Minibinder design against a halobacterial PemK-like, MazF-like toxin

A tyrosine in a surface loop marks this site, with a glutamate on one side of it and a glycine on the other. The target is a PemK-like, MazF-like toxin of a type II toxin-antitoxin system from Halobacteria, and the binder is a helical protein of 91 residues. All structures and outcomes here are computed, and none has been tested by experiment.

Target sequence: MTRGQLPNRIRRGDVVWVEDPFGFDASDGTDDPDDHPYVIISTDAHPFHGTEYLAMLITTTERDEAIGVQDTDWEYGSLSKPSYISPWTVVTVKDSALFGYQGQLEPIVVDTAVEQLPPYVGL

Starting binder: MEELIREIKEKLEKMDPAERRRFLKQVRREIGALVSDGEMTVEEAVRVYAEMLVRYARENEEDVRRLIMDVAIKLGPTAAETLRRTLERLQ

Folding the sequences together gives this model.
Amino acid sequence: MTRGQLPNRIRRGDVVWVEDPFGFDASDGTDDPDDHPYVIISTDAHPFHGTEYLAMLITTTERDEAIGVQDTDWEYGSLSKPSYISPWTVVTVKDSALFGYQGQLEPIVVDTAVEQLPPYVGL
Amino acid sequence: MEELIREIKEKLEKMDPAERRRFLKQVRREIGALVSDGEMTVEEAVRVYAEMLVRYARENEEDVRRLIMDVAIKLGPTAAETLRRTLERLQ
Repeated sequence: MTRGQLPNRIRRGDVVWVEDPFGFDASDGTDDPDDHPYVIISTDAHPFHGTEYLAMLITTTERDEAIGVQDTDWEYGSLSKPSYISPWTVVTVKDSALFGYQGQLEPIVVDTAVEQLPPYVGL
Repeated sequence: MEELIREIKEKLEKMDPAERRRFLKQVRREIGALVSDGEMTVEEAVRVYAEMLVRYARENEEDVRRLIMDVAIKLGPTAAETLRRTLERLQ
């Protein structure tokens, strides 16, 4: 998978590759974990925007609860495999941990994914 | 090729900004498919990007960077560098 240079400013909807996003991964012990891209869901309203972002995992695993990413959902870029946003897999990512850019999703698909999150946290 | 560029320019002149954005997004998708199918060369694709999208790019520098990255992802890094250099000459 070819990964591009990062944009100067990370924006909501950017799809990026992240170093060791879970922190407890034992990849140095046996096998590297599968790399997954993440879609940035936070905006410049985030108190540490520019240094930290909230992101949701993107995988190739189809699930009823996941948000399918269609070819027309990309403002820029693409992924070569069928891809799904996992709204229950939310992480904080450090700007310093970003190492690749895959493109940017249109706001409406990001909105759809984010709208799934409140029930998962009791709202 | 010249005819495609002319047709695209004529359509863009009739569009408001929102229509232009949607149309140019569709153009990018169609060019990607044509190159993948072997119906358009990478060199031709870069030319379309440069001729059509440089006008749009002048108003949003970060979207220009993202467009160049789109080209790198879809057409490869050499195509993206060629586009970047072409845009620098036109600015």

The tyrosine is the target's Tyr76. Binder helix 2 faces the target's Thr72, Glu75, Tyr76 and Glu106. Helix 4 runs across the target's N-terminal loop, Tyr76, Gly77 and the strand bearing Tyr101 and Gln102. Every substitution is in the binder, and each candidate is compared with the parent sequence, the best design up to that point.

Candidate 1. R29K in helix 2, with L67K and K74P in helix 4, is disfavored by the calculation. In the parent, Arg29 grazes the target's Thr72, Leu67 grazes Tyr76, and Lys74 rests on Gly77. The candidate cannot be placed reliably, so its contacts are unknown. Proline lacks the backbone NH that a helix uses and may distort helix 4, though charging position 67 could also be costly.

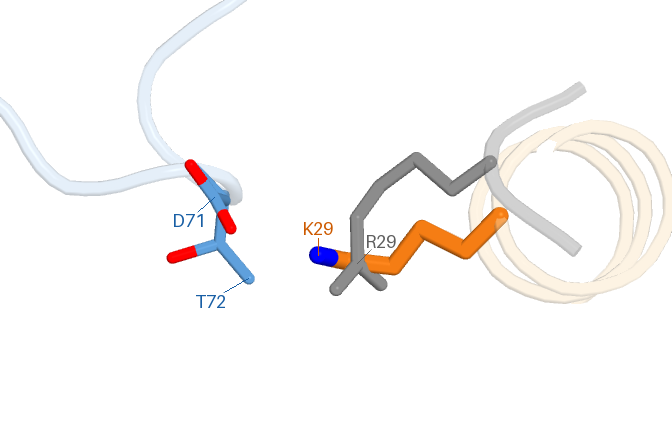
R29K near the target's Asp71 and Thr72, overlaid on the parent's pose, with the old side chain gray, the new one orange and target residues blue. The close-ups each come from a single predicted structure, whose polar contacts are dashed; the discussion ignores those that don't recur across predictions.

Candidate 2. R21K and K25N in helix 2, with D70E in helix 4, are expected to hurt. The parent's Arg21 only brushes the target's Glu75, but Lys25 forms a salt bridge with Glu106 and a hydrogen bond to the Thr72 backbone. Asp70 lies on Tyr76 and bonds to the Gly77 backbone. No dependable pose emerges. Asparagine lacks lysine's charge and reach, while glutamate may overshoot the bond that aspartate makes.

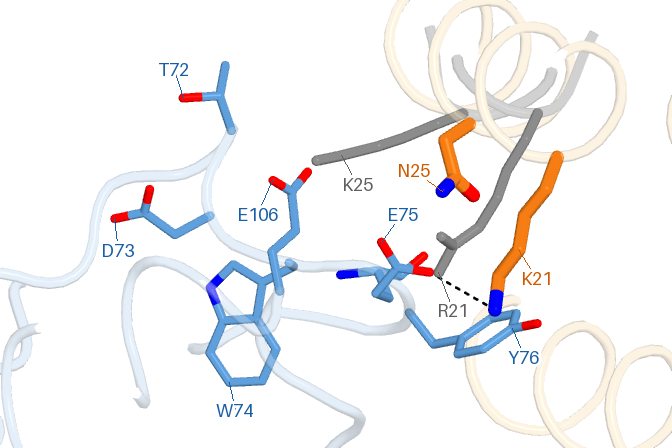
K25N and R21K with the target's Thr72, Glu75, Tyr76 and Glu106.

Candidate 3. For R65F and R66K, both in helix 4, the predicted effect is negative. The parent's Arg65 hydrogen-bonds to the target's Asn8 and the Leu6 backbone. Arg66 sits among Pro7, Arg11, Tyr76 and Tyr101, pairs with Asp14, and bonds to Tyr101 and the Arg9 backbone. The candidate's placement is uncertain. Lysine keeps the charge but lacks the flat guanidinium group that bonds in several directions, which may matter here.

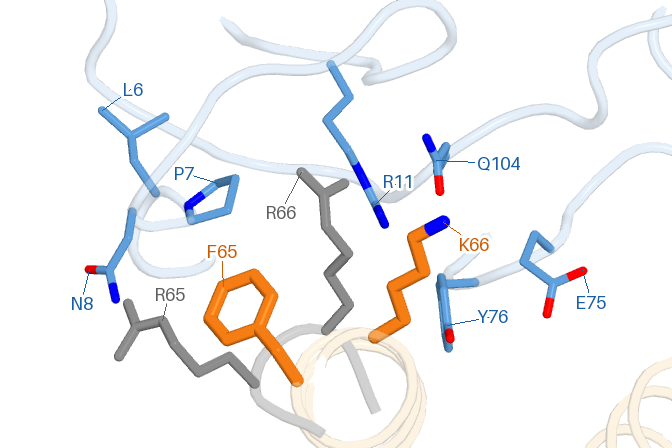
R66K and R65F overlaid on the parent's pose, near the target's Pro7, Asn8, Arg11 and Tyr76.

Candidate 4. R21S in helix 2, with R65I, R66Y and K74G in helix 4, is inferior by the score. No trustworthy pose shows what replaces the old contacts. Tyrosine could pack against the target's aromatic rings, but it cannot form Arg66's salt bridge with Asp14. Isoleucine cannot make Arg65's side-chain hydrogen bonds, and glycine tends to loosen a helix.

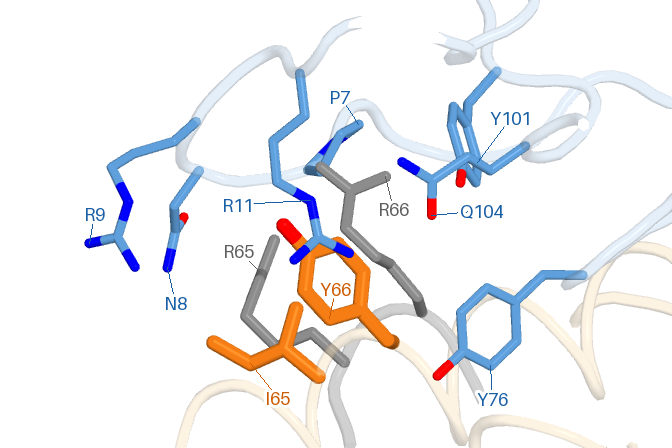
R66Y and R65I overlaid on the parent's pose, near the target's Pro7, Asn8, Tyr76 and Tyr101.

Candidate 5. With R21K in helix 2 and R65Q, R66Y and I73R in helix 4, the binder is predicted to bind more weakly. Its position on the target is unresolved. Glutamine keeps position 65 polar, but Arg66 is again absent, and a long charged chain replaces the Ile73 that packs against the target's Gln102. Either loss could contribute.

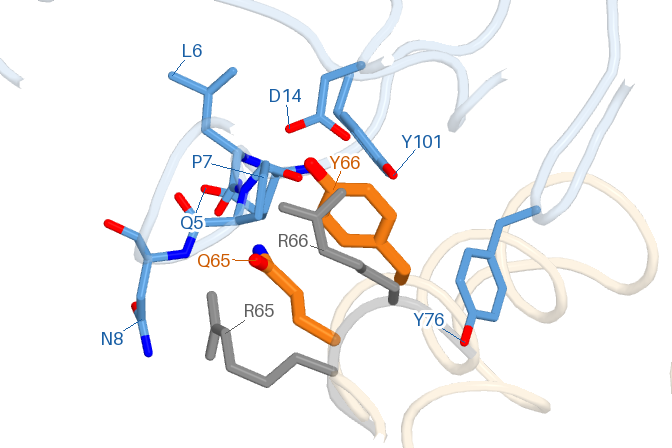
R66Y and R65Q overlaid on the parent's pose, near the target's Leu6, Asp14, Tyr76 and Tyr101.

Candidate 6. K25Q in helix 2, with M69K, I73V and K74M in helix 4, is disfavored. The parent's Met69 covers the target's Gln5, Leu6, Pro7 and Tyr101, an uncharged surface that probably suits methionine better than lysine. Valine shortens the side chain facing Gln102, and glutamine gives up the Lys25 salt bridge. Arg66 is intact, yet the candidate still has no reliable pose.

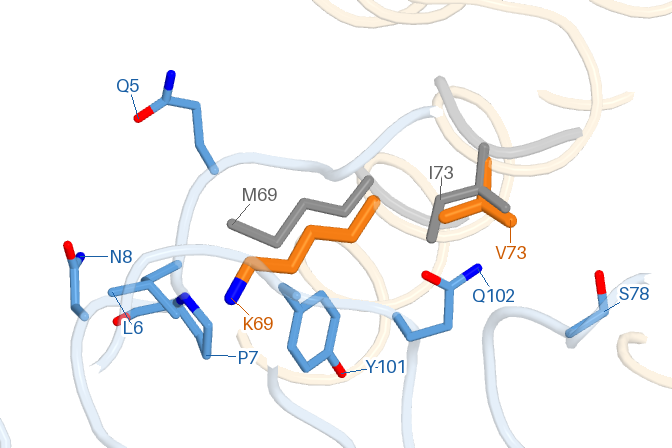
I73V and M69K overlaid on the parent's pose, near the target's Gln5, Pro7, Tyr101 and Gln102.

Candidate 7. The predicted effect of R28I in helix 2, with R66H and L67M in helix 4, is negative. The parent's Arg28 engages both the side chain and the backbone of the target's Glu75 and leans on Tyr76. Isoleucine could supply only the packing. Histidine is shorter than Arg66 and mostly neutral, so it probably serves Asp14 poorly, although the pose is too uncertain to tell.

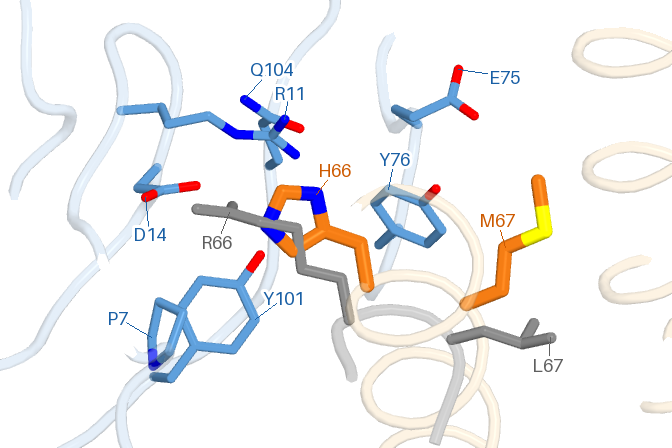
R66H and L67M overlaid on the parent's pose, near the target's Arg11, Asp14, Tyr76 and Tyr101.

Candidate 8. R28F in helix 2, with D63E and R66T in helix 4, is expected to hurt. The parent's Asp63 pairs with the target's Arg11 and touches Tyr76, and glutamate preserves its charge at greater length. Losing the arginines that serve Glu75 and Asp14 seems the likelier cause, but no credible pose is available. The starting binder remains the parent sequence.

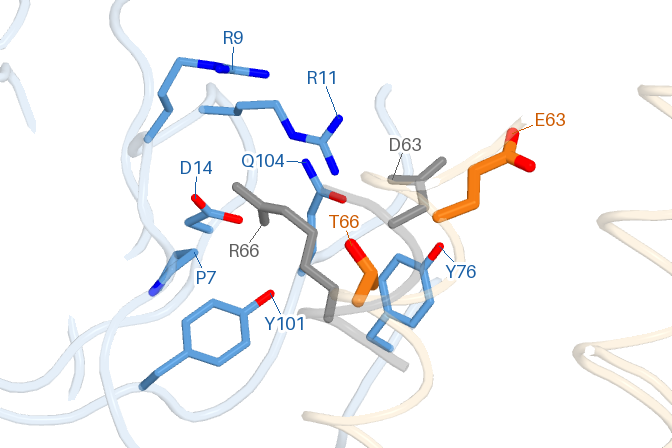
R66T and D63E overlaid on the parent's pose, near the target's Arg11, Asp14, Tyr76 and Tyr101.

Candidate 9. R65F and L67F in helix 4, with R89E in helix 5, are superior by the score, and by a wide margin. Phe65 trades arginine's hydrogen bonds for packing against the target's Gln5, Leu6 and Pro7, a plausible seat for a ring. Phe67 only grazes Tyr76, as leucine did, and position 89 stays off the interface. Binder Arg21 gains a hydrogen bond to Gln104, while Arg28 loses its Glu75 salt bridge and Met69 leaves Gln5. No substitution is isolated, but R65F also appears in candidate 3, which points to R66K as the problem there. All three are carried forward.

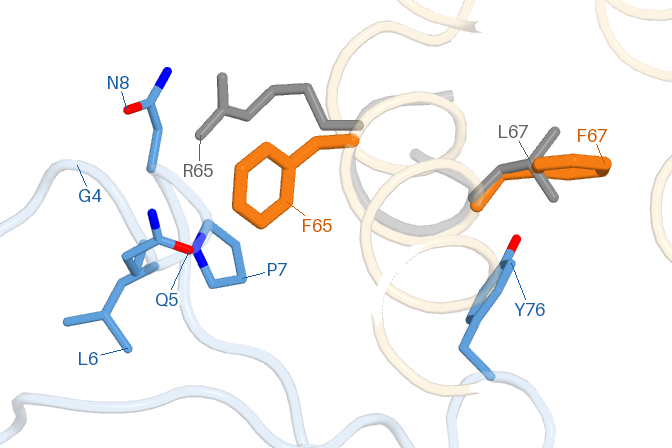
R65F and L67F with the target's Gln5, Leu6, Pro7 and Tyr76.

Candidate 10. K25Y and R29Y in helix 2, with D63W and K74Y in helix 4, are strongly disfavored. In the current parent, Lys25 pairs with the target's Glu75 and Glu106, Arg29 bonds to the Thr72 backbone, and Asp63 pairs with Arg11. Aromatic rings cannot reproduce those salt bridges, and their bulk may crowd the interface. The candidate has no well-defined pose.

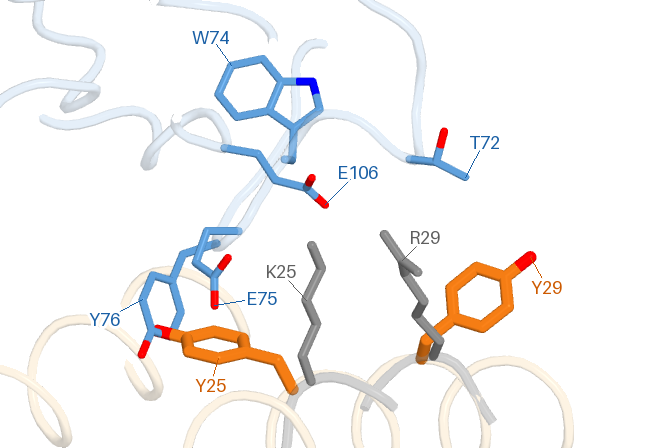
K25Y and R29Y overlaid on the parent's pose, near the target's Thr72, Glu75 and Glu106.

Candidate 11. A72E in helix 4 and L87A in helix 5 are expected to help. Neither position contacts the target consistently, before or after. Binder Asp63 now packs against Tyr76, and Arg21 loses its bond to Gln104. These shifts do not clearly explain the gain. The candidate becomes the parent sequence.

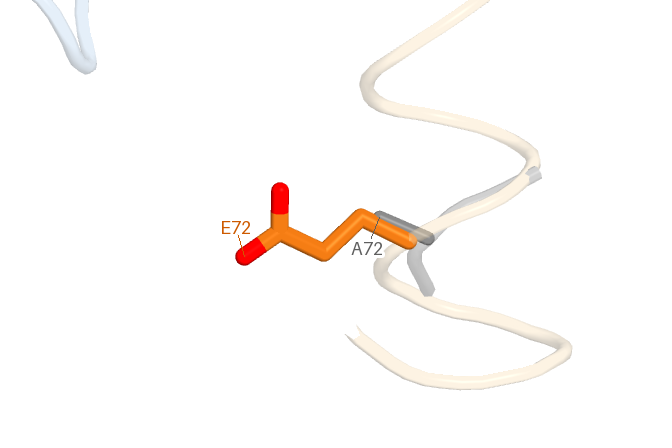
A72E, with no target residue close enough to be drawn.

Candidate 12. For E62Y and R66E in helix 4, the predicted effect is strongly negative. Tyrosine removes the salt bridge between Glu62 and the target's Arg9. Glutamate at position 66 might seem to suit the nearby Arg11, but it also brings a negative charge toward Asp14 and gives up arginine's hydrogen-bond donors. With no reliable pose, that repulsion remains an inference.

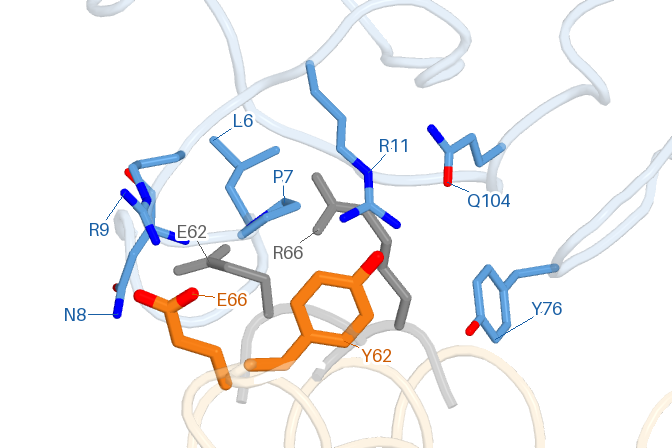
R66E and E62Y overlaid on the parent's pose, near the target's Pro7, Arg9, Arg11 and Tyr76.

Candidate 13. R22E in helix 2, A57V in helix 3, and T78E and T82S in helix 5 give a design predicted to bind more tightly. None of the old residues touches the target steadily. Among the new ones only Glu22 comes close, and it approaches the like charges of Glu75 and Glu106, which would normally be unfavorable. Binder Glu72 gains a hydrogen bond to the target's Gln5, so the benefit may be indirect. All four substitutions are kept.

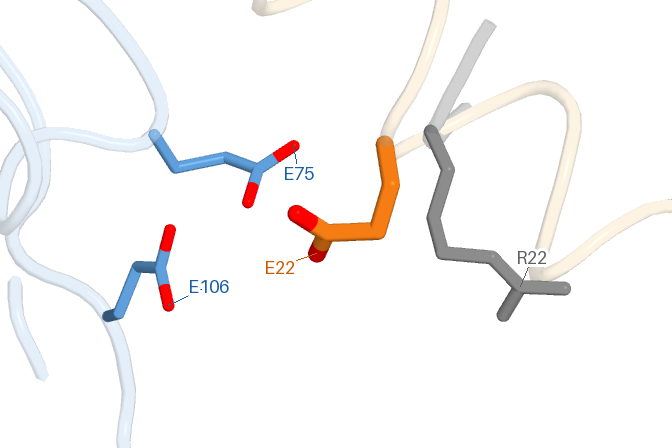
R22E with the target's Glu75 and Glu106.

Candidate 14. Y49D in helix 3 and E88A in helix 5 are far inferior by the score. Both positions stay clear of the target, yet binder Glu62 loses its salt bridges to Arg9 and Arg11. Arg29 gains one to Glu106, and Glu22 moves away from Glu75. Replacing a large aromatic residue with aspartate may disturb the packing of the binder's own helices, though interface contacts cannot establish this.

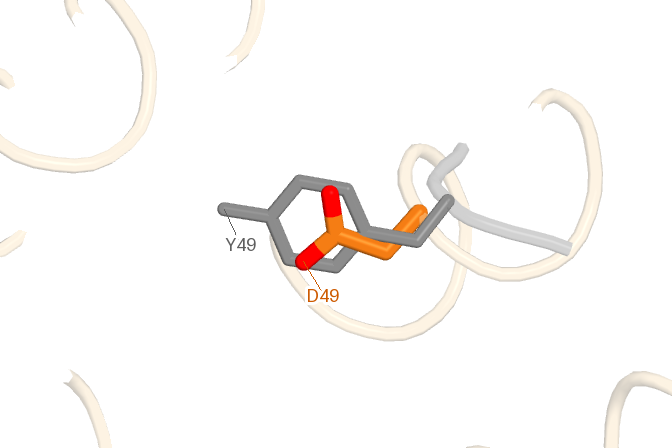
Y49D, with no target residue near enough to be drawn.

Candidate 15. F67V and K74L in helix 4 are predicted to weaken binding considerably. Val67 packs on the target's Tyr76, which Phe67 only skims, but Leu74 loses lysine's contact with Gly77. Binder Phe65 gains Tyr101, Met69 leaves Gly4 and Gln5, and Glu22 moves away from Glu75. Helix 4 appears to sit differently, and closer contact at position 67 does not compensate.

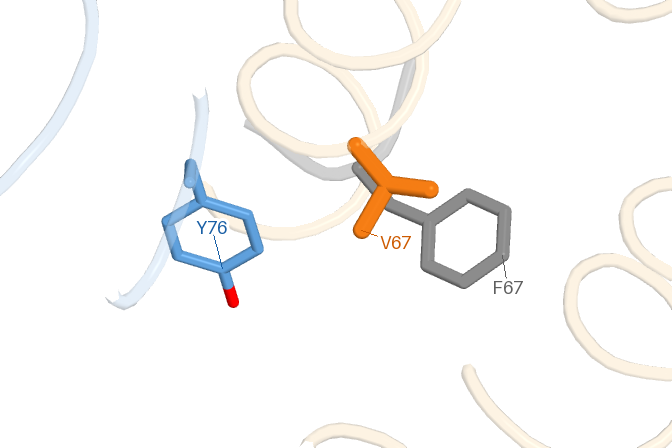
F67V with the target's Tyr76.

Candidate 16. V42I in helix 3, R58L in a loop and E88A in helix 5 are disfavored by the calculation. None of these positions contacts the target steadily in either design. Binder Arg29 gains bonds to Glu106 and the Trp74 backbone, and Phe65 reaches Tyr101. However, Met69 leaves Gly4 and Gln5, and Glu72 loses its bond to Gln5. As in candidate 15, a looser hold on the target's N-terminal loop accompanies the decline, without proving its cause.

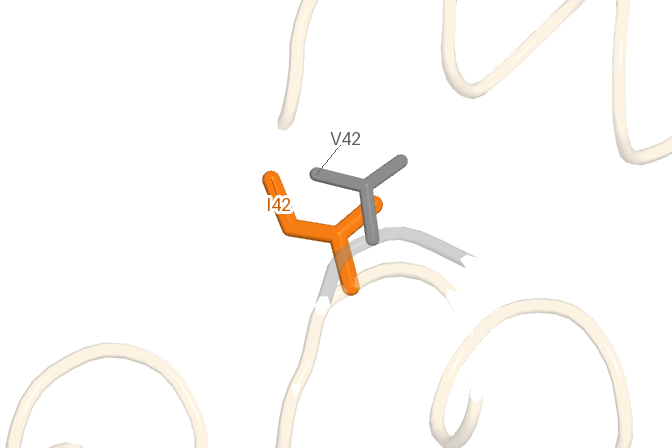
V42I, with no target residue within drawing range.

Candidate 13 is the best design overall, far superior to the start by the score, and its interface is predicted with confidence. It carries R22E, A57V, R65F, L67F, A72E, T78E, T82S, L87A and R89E.

Final binder: MEELIREIKEKLEKMDPAERREFLKQVRREIGALVSDGEMTVEEAVRVYAEMLVRYVRENEEDVFRFIMDVEIKLGPEAAESLRRTAEELQ

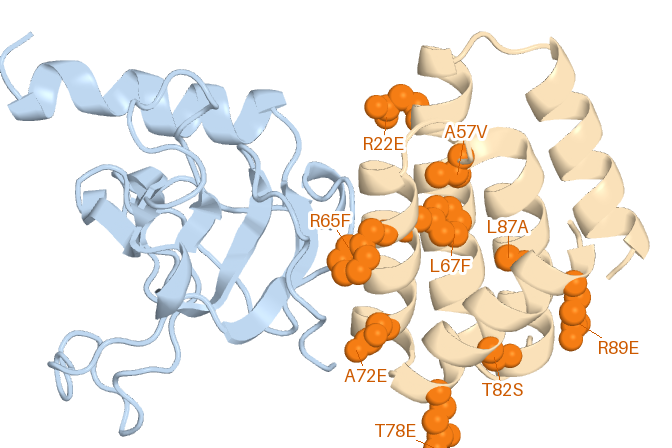
The final complex, with the target pale blue, the binder pale orange and the side chains that differ from the start as orange spheres.

The predictions favor a helix 4 centered on Arg66, which pairs with the target's Asp14 and sits between Tyr76 and Tyr101. Every candidate that replaces it fares worse, although each also carries other substitutions. Around it, they favor acidic side chains: Glu62 for the target's Arg9 and Arg11, Asp63 for Arg11 and Tyr76, and Asp70 for the Gly77 backbone.

Toward the target's N-terminal loop, the preferred design places an aromatic Phe65 on Gln5, Leu6 and Pro7, and a nonpolar Met69 on Gly4, Gln5 and Tyr101. Glu72 bonds to Gln5, Ile73 packs on Gly77, Tyr101 and Gln102, and Lys74 stays on Gly77. On helix 2, long basic side chains are favored: Arg21 and Lys25 for the acidic patch at Glu75 and Glu106, Arg28 for the Glu75 backbone and Tyr76, and Arg29 for Thr72.

The calculations argue against exchanging these charged residues for aromatic ones wholesale, charging position 69, or putting proline or glycine at position 74, though all of that evidence comes from combined substitutions. Positions away from the target also need care, since changes confined to them move the prediction in both directions.